A valine on a helix of mouse growth hormone-regulated TBC protein 1 (Grtp1) lay at the centre of the site addressed by this nanobody series, with glutamates toward one end of the helix and lysines toward the other. Nothing was measured in the laboratory: all structures were predicted, and each effect was judged from the computed interface.

Target sequence: MDPAERAQAARARVPRIDPYGFERPEDFDYAAYEEFFSTYLVILTKRAIKWSKLLKGNGGVRKSVTVKRYVRKGIPLEHRARVWMAVSGAQARMDQSPGYYHRLLEGESSSSLDEAIRTDLNRTFPDNVMFRKTADPCLQKTLYNVLLAYGLHNPDVGYCQCCAQKPGSSAGLRSSLTGMNFIAGYLILITKNEEESFWLLDALVGRILPDYYSPAMLGLKTDQEVLAELVRMKLPAVAALMDGHGVLWTLLVSRWFICLFVDILPVETVLRIWDCLFNEGSKIIFRVALTLIKQHQEFILEASSIPDICDKFKQITKGDFVTECHAFMQKIFSEPGSLSMTTITRLRKSCRAALQAQS

Starting nanobody: EVQLLESGGGLVQPGGSLRLSCAASGFTFSDYAMSWVRQAPGKGPEWVSAASRSGSITEYADSVKGRFTISRDNSKNTLYLQMNSLRAEDTAVYYCARLHWTGDISTTDYRGQGTLVTVSS

Computed backbone of the complex, before any changes:
């Protein structure tokens, strides 16, 4: 069978709509995806068997060395929501807060919060069949409810910025909600449960990623500087290139951090990253970022200008290295080497102080 | 019409070896990941092994890892299972199956009639 016939056959076997509701782009390489998927399917088969045995045992899902190992190897889709709720602490928060989510939805929103959410709804996942206005059910209403409830739950998300100082400066609120709408959209697609999505969003925004989505975004800016310091420690040639050109890391990696790789990495890879993020916390983001940079170090070092560096950072998030999610996840735990929360906490303190002194 | 025909089963002593074959027809064999599943008397189906469409990636149930080897010959449309160091608990009907993914878990969409392996002294 010639290559054109094989490509056409793969297109017939690989659904145009993926399992998460996303339409594949017109230039999607169906043959390459089918080859990746045939490998991943073999891995998923084993993981499903092992997880079924683990979950039949007593005690359900609780943090342990065994659960950590299983999560790193991948959570089957049918168990993902349950495991995320358990290992993140979101299940416990939900159980301790009966009726709270629904009472938030009964509260009054400001016109500025409502308008910001509605603006972002129309931009969220236009390529997903479940988020279109023609869908039945349409997930835009679910997304609106989760984002509204979270904005009322945590007023620091956007309120103070809208009321603050500058007419026409809406970047803070819209930037915060823009990142959160993608995150909440994925949570809704995986949990298919509005209230669970709210509590998982709270686990991310309120605990795992402190101050990413506040108006000043101090946590986000701090962690971008922490990545810069980690690159200086672990990848000095890359750091020298960045310093030589005076590169601002926010130009390269801001969307990696604020969107948690949504629309940056393939869906299967993002979900594997989030599996570990909910269980092990924010160090996972640094492991992913360092692995991407280290793998492509020679390619990055070829850059001759700031625009060239930016283009290379976009390119390193594509291709087989990130599409083959199981191998990629193995590398995030081997390639960066030692990375402790103690080190991250120390770097966060110094980077935050430096940022505040400059302001 | 998809057909999978297993062969090579039989009676063998503990510690012995056996090689199973699965002849595939009615589809492009090289386009599909394949698996072996077994069912012992009175038990539910048990996944044994799987191979990617090229055979480059293989996985095994913990109970058979190190003793069984899955392989395939795409030019002959045939899947193989080499079984070494056989034990009484390996006694089962062995099925060749084509893997299918629905976005939830891996499932099989076709399997053959099976071949009986009996391990007894």
């Amino acid at each position: 069978m010639d290559p054109a016939e094989r490509a056409q056959a793969a297109r017939a076997r690989v659904p145009r709509i993926d399992p998460y509701g996303f339409e594949r782009p017109e230039d999607f390489d169906y043959a390459a995806y089918e080859e990746f998927f045939s490998t991943y399917l073999v891995i998923l088969t084993k993981r499903a068997i092992k997880w079924s045995k683990l979950l039949k045992g007593n005690g359900g899902v609780r943090k342990s060395v065994t659960v950590k190992r299983y999560v790193r190897k991948g959570i089957p889709l049918e168990h993902r929501a349950r495991v995320w709720m358990a290992v993140s602490g979101a299940q416990a928060r939900m159980d301790q807060s009966p009726g709270y989510y629904h009472r938030l939805l009964e509260g009054e929103s400001s016109s500025s919060l409502d308008e910001a959410i509605r603006t972002d709804l129309n931009r969220t996942f236009p390529d997903n069949v479940m988020f279109r206005k023609t869908a039945d059910p349409c997930l835009q209403k679910t997304l609106y409810n989760v984002l509204l409830a979270y904005g009322l739950h945590n007023p620091d998300v956007g309120y103070c910025q809208c009321c603050a100082q500058k007419p026409g400066s809406s970047a803070g609120l819209r930037s915060s909600l823009t990142g959160m709408n993608f995150i909440a959209g994925y949570l809704i697609l995986i949990t298919k449960n509005e209230e669970e999505s709210f509590w998982l969003l709270d686990a991310l925004v309120g605990r795992i990623l402190p101050d990413y989505y506040s108006p000043a975004m101090l946590g986000l800016k701090t962690d971008q500087e922490v990545l810069a310091e980690l690159v200086r420690m672990k990848l000095p040639a890359v750091a020298a290139l960045m310093d030589g050109h005076g590169v601002l890391w926010t130009l390269l990696v801001s969307r990696w951090f604020i969107c948690l790789f949504v629309d940056i990495l393939p869906v299967e890879t993002v979900l594997r990253i989030w599996d570990c993020l909910f269980n092990e916390g924010s160090k996972i983001i640094f492991r992913v970022a360092l692995t991407l940079i280290k793998q492509h170090q020679e390619f990055i070092l070829e850059a001759s200008s700031i625009p060239d560096i930016c283009d290379k950072f976009k390119q390193i998030t594509k291709g087989d290295f990130v599409t083959e999610c199981h191998a990629f996840m193995q590398k995030i735990f081997s390639e960066p080497g030692s990375l402790s929360m103690t080190t991250i906490t120390r770097l966060r303190k110094s980077c935050r102080a430096a940022l505040q002194a400059q302001s | 019409e998809v057909q999978l025909l297993e062969s090579g089963g039989g009676l063998v002593q503990p510690g012995g070896s056996l090689r199973l074959s699965c002849a595939a027809s009615g589809f492009t064999f090289s386009d599909y990941a394949m698996s072996w599943v077994r069912q012992a008397p009175g038990k539910g189906p048990e996944w044994v092994s799987a191979a990617s469409r090229s055979g480059s990636i293989t996985e095994y149930a913990d109970s058979v890892k190190g003793r069984f080897t899955i392989s395939r010959d795409n030019s002959k449309n045939t899947l193989y299972l080499q079984m070494n160091s056989l034990r009484a608990e390996d006694t089962a009907v062995y099925y060749c199956a084509r893997l299918h993914w629905t976005g939830d878990i891996s499932t099989t969409d076709y399997r053959g009639q099976g071949t009986l392996v009996t391990v007894s002294s």

Residues are numbered sequentially along each chain, without an antibody numbering scheme. Every replacement was made in the nanobody, on the running best of that round.

## Round 1: L99→V

L99→V shortened a CDR3 leucine that rested against target L41. The variant underperformed the starting design by a wide margin in silico and was dropped. No reliable binding pose emerged, possibly because the shorter, β-branched valine could not reach the hydrophobic face of the helix.

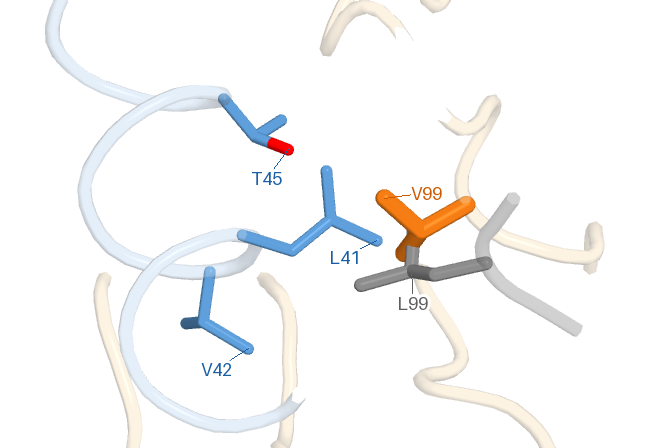
L99→V near target L41, V42 and T45, with the old side chain in gray, the new one in orange and target residues in blue. Throughout, dashed lines are the polar contacts of just the one model drawn; only those that persist from model to model count as bonds in the text.

## Round 2: A50→V

A50→V enlarged a CDR2 alanine whose methyl group met target V42. A much weaker binder was predicted, and the starting design remained the running best. The nanobody could not be placed with confidence, suggesting too little room for extra methyl groups.

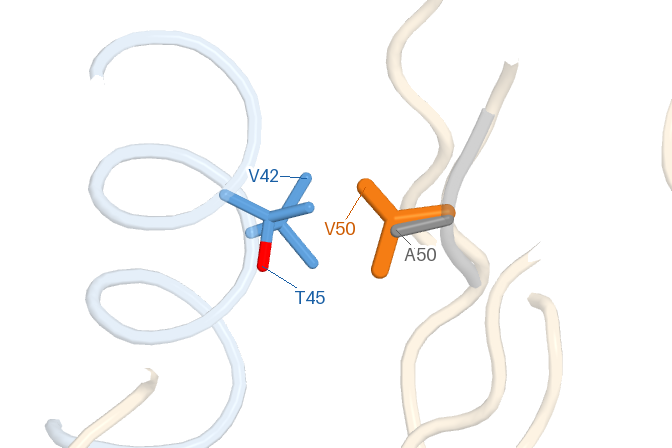
A50→V with target V42 and T45, the previous binder superimposed on the new pose.

## Round 3: R53→L

In CDR2, R53→L replaced an arginine that lay against target E34 and S38 and formed salt bridges with E34 and E35, although it also approached the like-charged target R13. This variant greatly underperformed the start in silico and was discarded. Its pose was uncertain, probably because leucine could not pair with the acidic end of the helix.

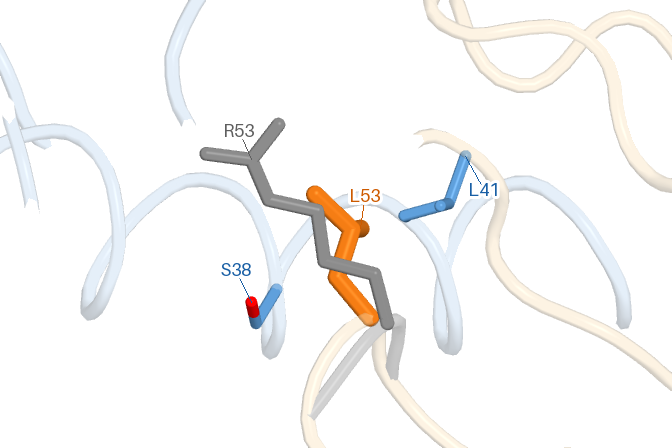
R53→L with target S38 and L41, the previous binder overlaid on the new pose.

## Round 4: W101→Y + S106→P

W101→Y + S106→P altered CDR3, where the tryptophan contacted target F37 and the serine touched target L41 and hydrogen-bonded to T45. The pair outperformed the start in silico and became the running best.

Binder Y101 now lay against target F37, L41 and L44, while P106 met target L44, T45 and A48. Binder L99 also reached target V42. Broader nonpolar contact and a stiffer loop may have outweighed the lost hydrogen bond, but neither replacement was tested alone.

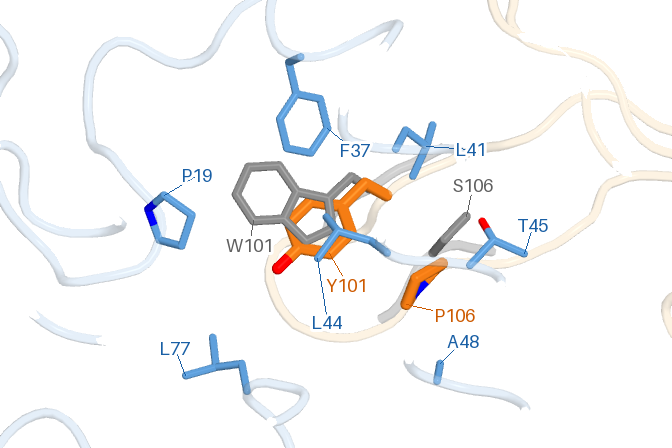
W101→Y + S106→P among target residues including F37, L41, L44, T45 and A48.

## Round 5: T58→M + T108→W

T58→M + T108→W exchanged a CDR2 threonine that grazed target V42 and a CDR3 threonine with no consistent partner. Predicted binding was essentially unchanged, and neither replacement was kept.

M58 stayed peripheral, whereas W108 contacted target T45. Binder L99 and D104 gained contact with target T45 and E78, respectively. These gains may have been offset, since binder Y101 lost target F37, P106 lost target L44, and R53 approached the positively charged target R6.

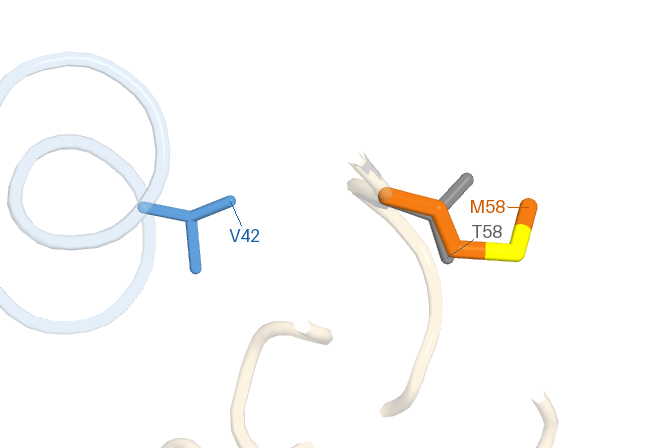
The T58→M replacement beside target V42.

## Round 6: A50→R

A50→R put a long, charged side chain in place of the alanine facing target V42. The result was expected to be a far weaker binder than the running best, so alanine stayed. No dependable complex was obtained, consistent with crowding and the cost of burying a charge against valine.

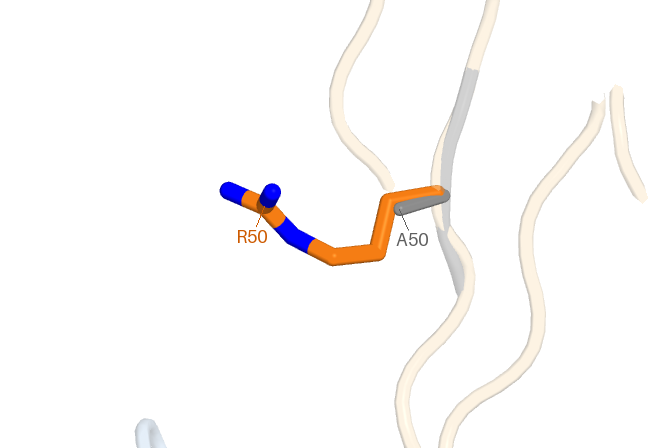
A50→R, with the previous binder superimposed on the new pose.

## Round 7: S52→T + T108→E

S52→T + T108→E changed a CDR2 serine that touched target T39, together with the unengaged CDR3 threonine. In silico the pair underperformed severely, and it was set aside. The prediction gave no trustworthy pose to explain this. Crowding at target T39 or an unfavorable charge at binder position 108 could each have contributed.

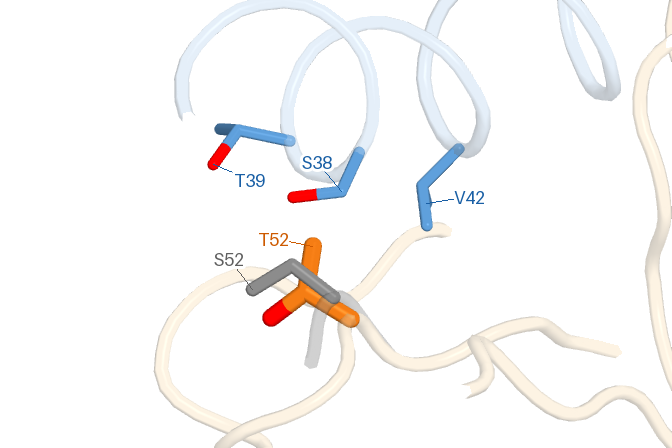
The S52→T replacement near target S38, T39 and V42.

## Round 8: A50→W + A51→L

A50→W + A51→L enlarged adjacent CDR2 alanines, the first seated against target V42 and the second only brushing it. Much weaker binding was predicted, leaving the running best unchanged. No convincing pose was found. Tryptophan was the likelier cause, given the earlier results at position 50, although an effect of leucine could not be excluded.

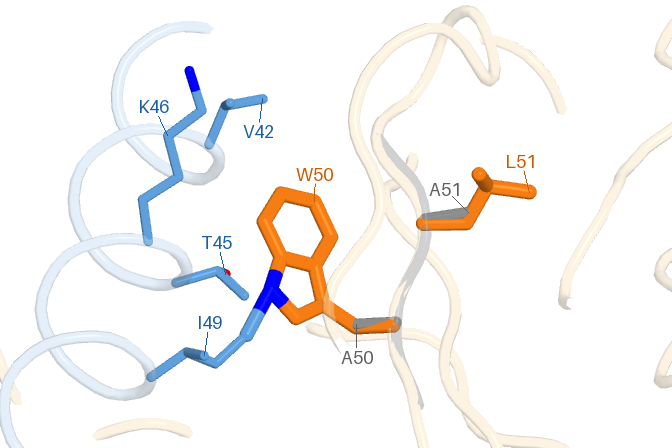
A50→W + A51→L with target V42, T45, K46 and I49, the previous binder overlaid on the new pose.

## Round 9: A51→I + T108→F

A51→I + T108→F replaced the alanine that skimmed target V42 and the threonine that lacked a stable contact. This combination outperformed the running best in silico, and both replacements were carried forward.

I51 remained marginal, while F108 settled against target T45. Binder R53 added packing against target E35 and P106 against target L41, although L99 lost target V42. The phenyl ring plausibly extended the interface, but its effect was not isolated, and tryptophan had reached T45 in round 5 without a net gain for that pair.

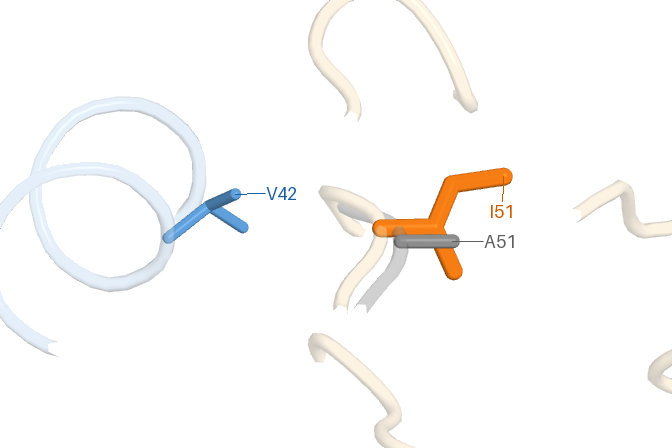
The A51→I replacement beside target V42.

## Round 10: A33→K + H100→E

A33→K + H100→E introduced charges at a CDR1 alanine that lightly touched target S38 and V42 and a CDR3 histidine at the fringe of target L41. The variant was expected to be a much weaker binder and was not retained. Its placement was unreliable. Lysine may have been too large to fit beside the helix, but this round could not separate the two replacements.

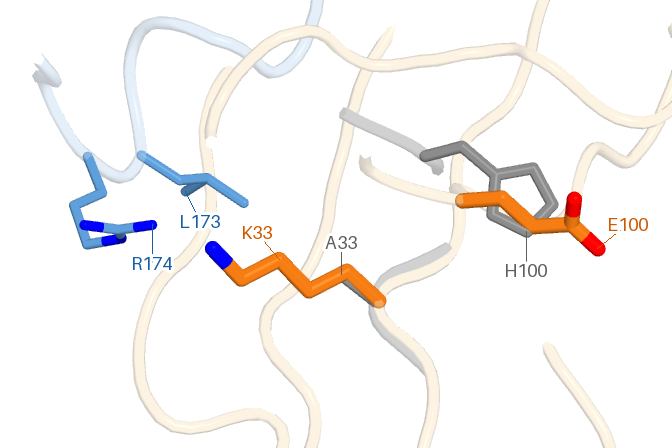
A33→K + H100→E with target L173 and R174, the previous binder superimposed on the new pose.

## Round 11: H100→E + I105→R

H100→E + I105→R changed the histidine bordering target L41 and a CDR3 isoleucine lying against E78 in a target loop. A stronger binder was predicted, and it took over as the running best.

R105 kept the contact with target E78 and added a salt bridge, while E100 still only grazed L41. Binder S54 gained a hydrogen bond to target E35, against which R53 no longer packed, and binder L99 reached target V42 and T45. Charge pairing was a plausible, though not isolated, source of the gain. Tolerance of E100 here also pointed to K33 as the problem in round 10.

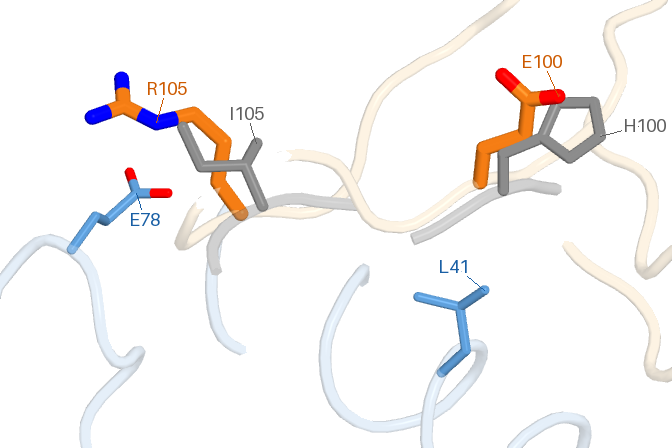
H100→E + I105→R with target L41 and E78.

## Round 12: A50→F

A50→F substituted an aromatic ring for the methyl group against target V42. It underperformed the running best heavily in silico and was rejected. As with valine, arginine and tryptophan, no credible pose resulted, which implicated size more than any particular chemistry.

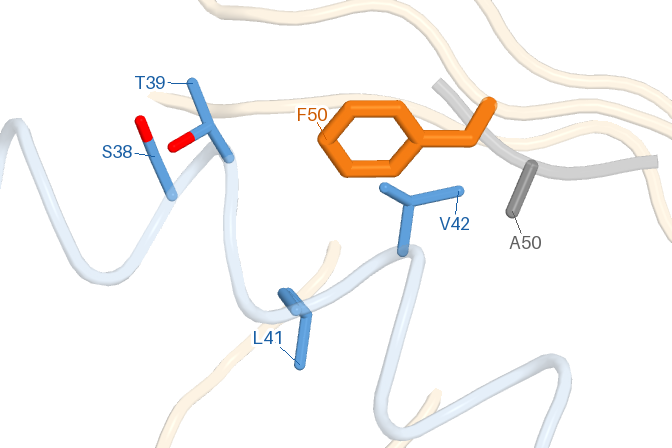
A50→F near target S38, T39, L41 and V42.

## Round 13: I51→W

I51→W enlarged the CDR2 residue that made only glancing contact with target V42. The variant matched the running best in silico, and isoleucine was kept.

W51 scarcely touched V42 either. Binder S56 gained a hydrogen bond to target T39, and I57 reached target I43, while binder S52, R53 and L99 lost packing against target T39, S38 and T45, respectively. These shifts may have roughly cancelled.

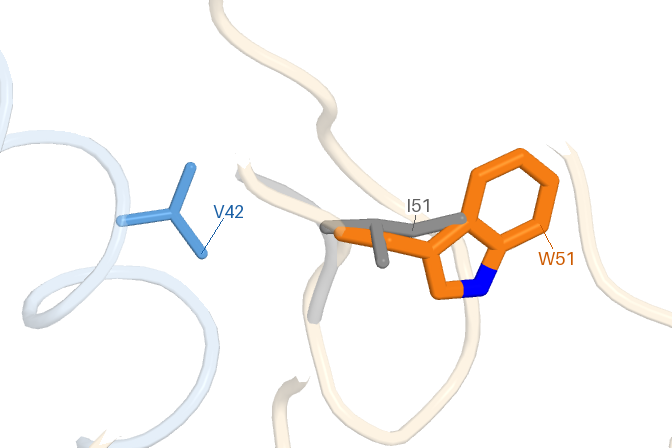
I51→W beside target V42.

## Round 14: E100→Y

E100→Y replaced the CDR3 glutamate at the edge of target L41. The variant was expected to be a slightly weaker binder, so glutamate remained.

Tyrosine likewise only brushed L41. Binder S54 lost its hydrogen bond to target E35, L99 its contact with target V42, and D104 its backbone hydrogen bond with target E78. The small penalty may therefore have been indirect, arising from a shift in the loops.

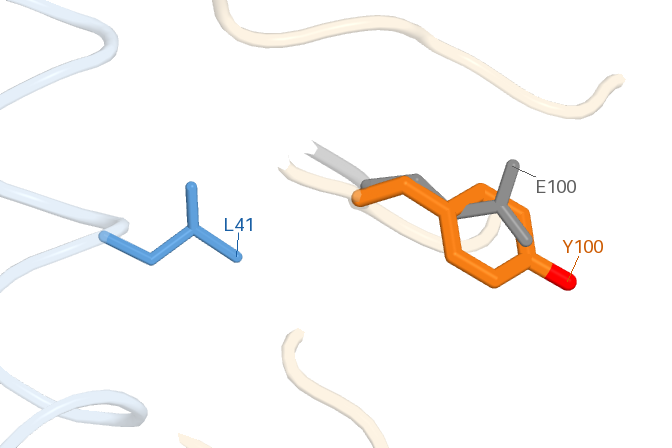
E100→Y beside target L41.

## Final design and site preferences

The best design overall came from round 11 and carried A51→I + H100→E + W101→Y + I105→R + S106→P + T108→F. It far outperformed the start in silico, with a confidently predicted interface.

Final nanobody: EVQLLESGGGLVQPGGSLRLSCAASGFTFSDYAMSWVRQAPGKGPEWVSAISRSGSITEYADSVKGRFTISRDNSKNTLYLQMNSLRAEDTAVYYCARLEYTGDRPTFDYRGQGTLVTVSS

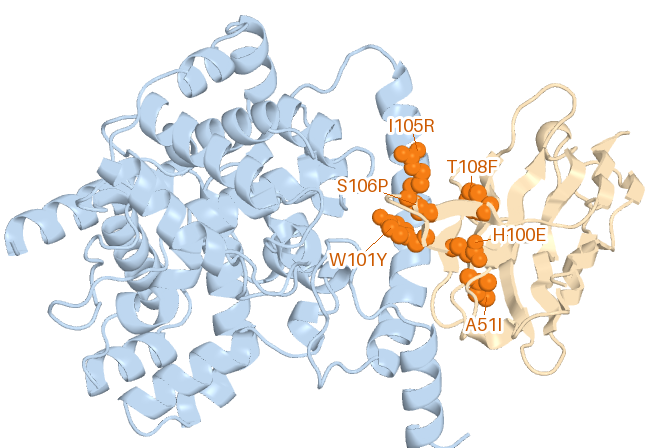
The final complex, with the target in pale blue, the binder in pale orange and side chains that differ from the start as orange spheres.

The predictions favored a close nonpolar fit along the target helix from F37 to I49. On the binder, this meant a small alanine at 50 opposite target V42, a leucine at 99 long enough to reach the helix, and framework W47 against target T45, K46 and I49. Tyrosine at 101, proline at 106 and phenylalanine at 108 extended that surface, although each entered as part of a pair.

Around this core, the favored designs supplied complementary charges: binder D31 for target R13, R53 for target E34 and E35, E59 and D62 for target K46 and K50, and R105 for target E78. Binder position 51 tolerated bulk, and position 100 slightly preferred glutamate to tyrosine. The predictions argued against enlarging A50, shortening L99 to valine or exchanging R53 for leucine and, less certainly, against lysine at 33 or threonine at 52 combined with glutamate at 108.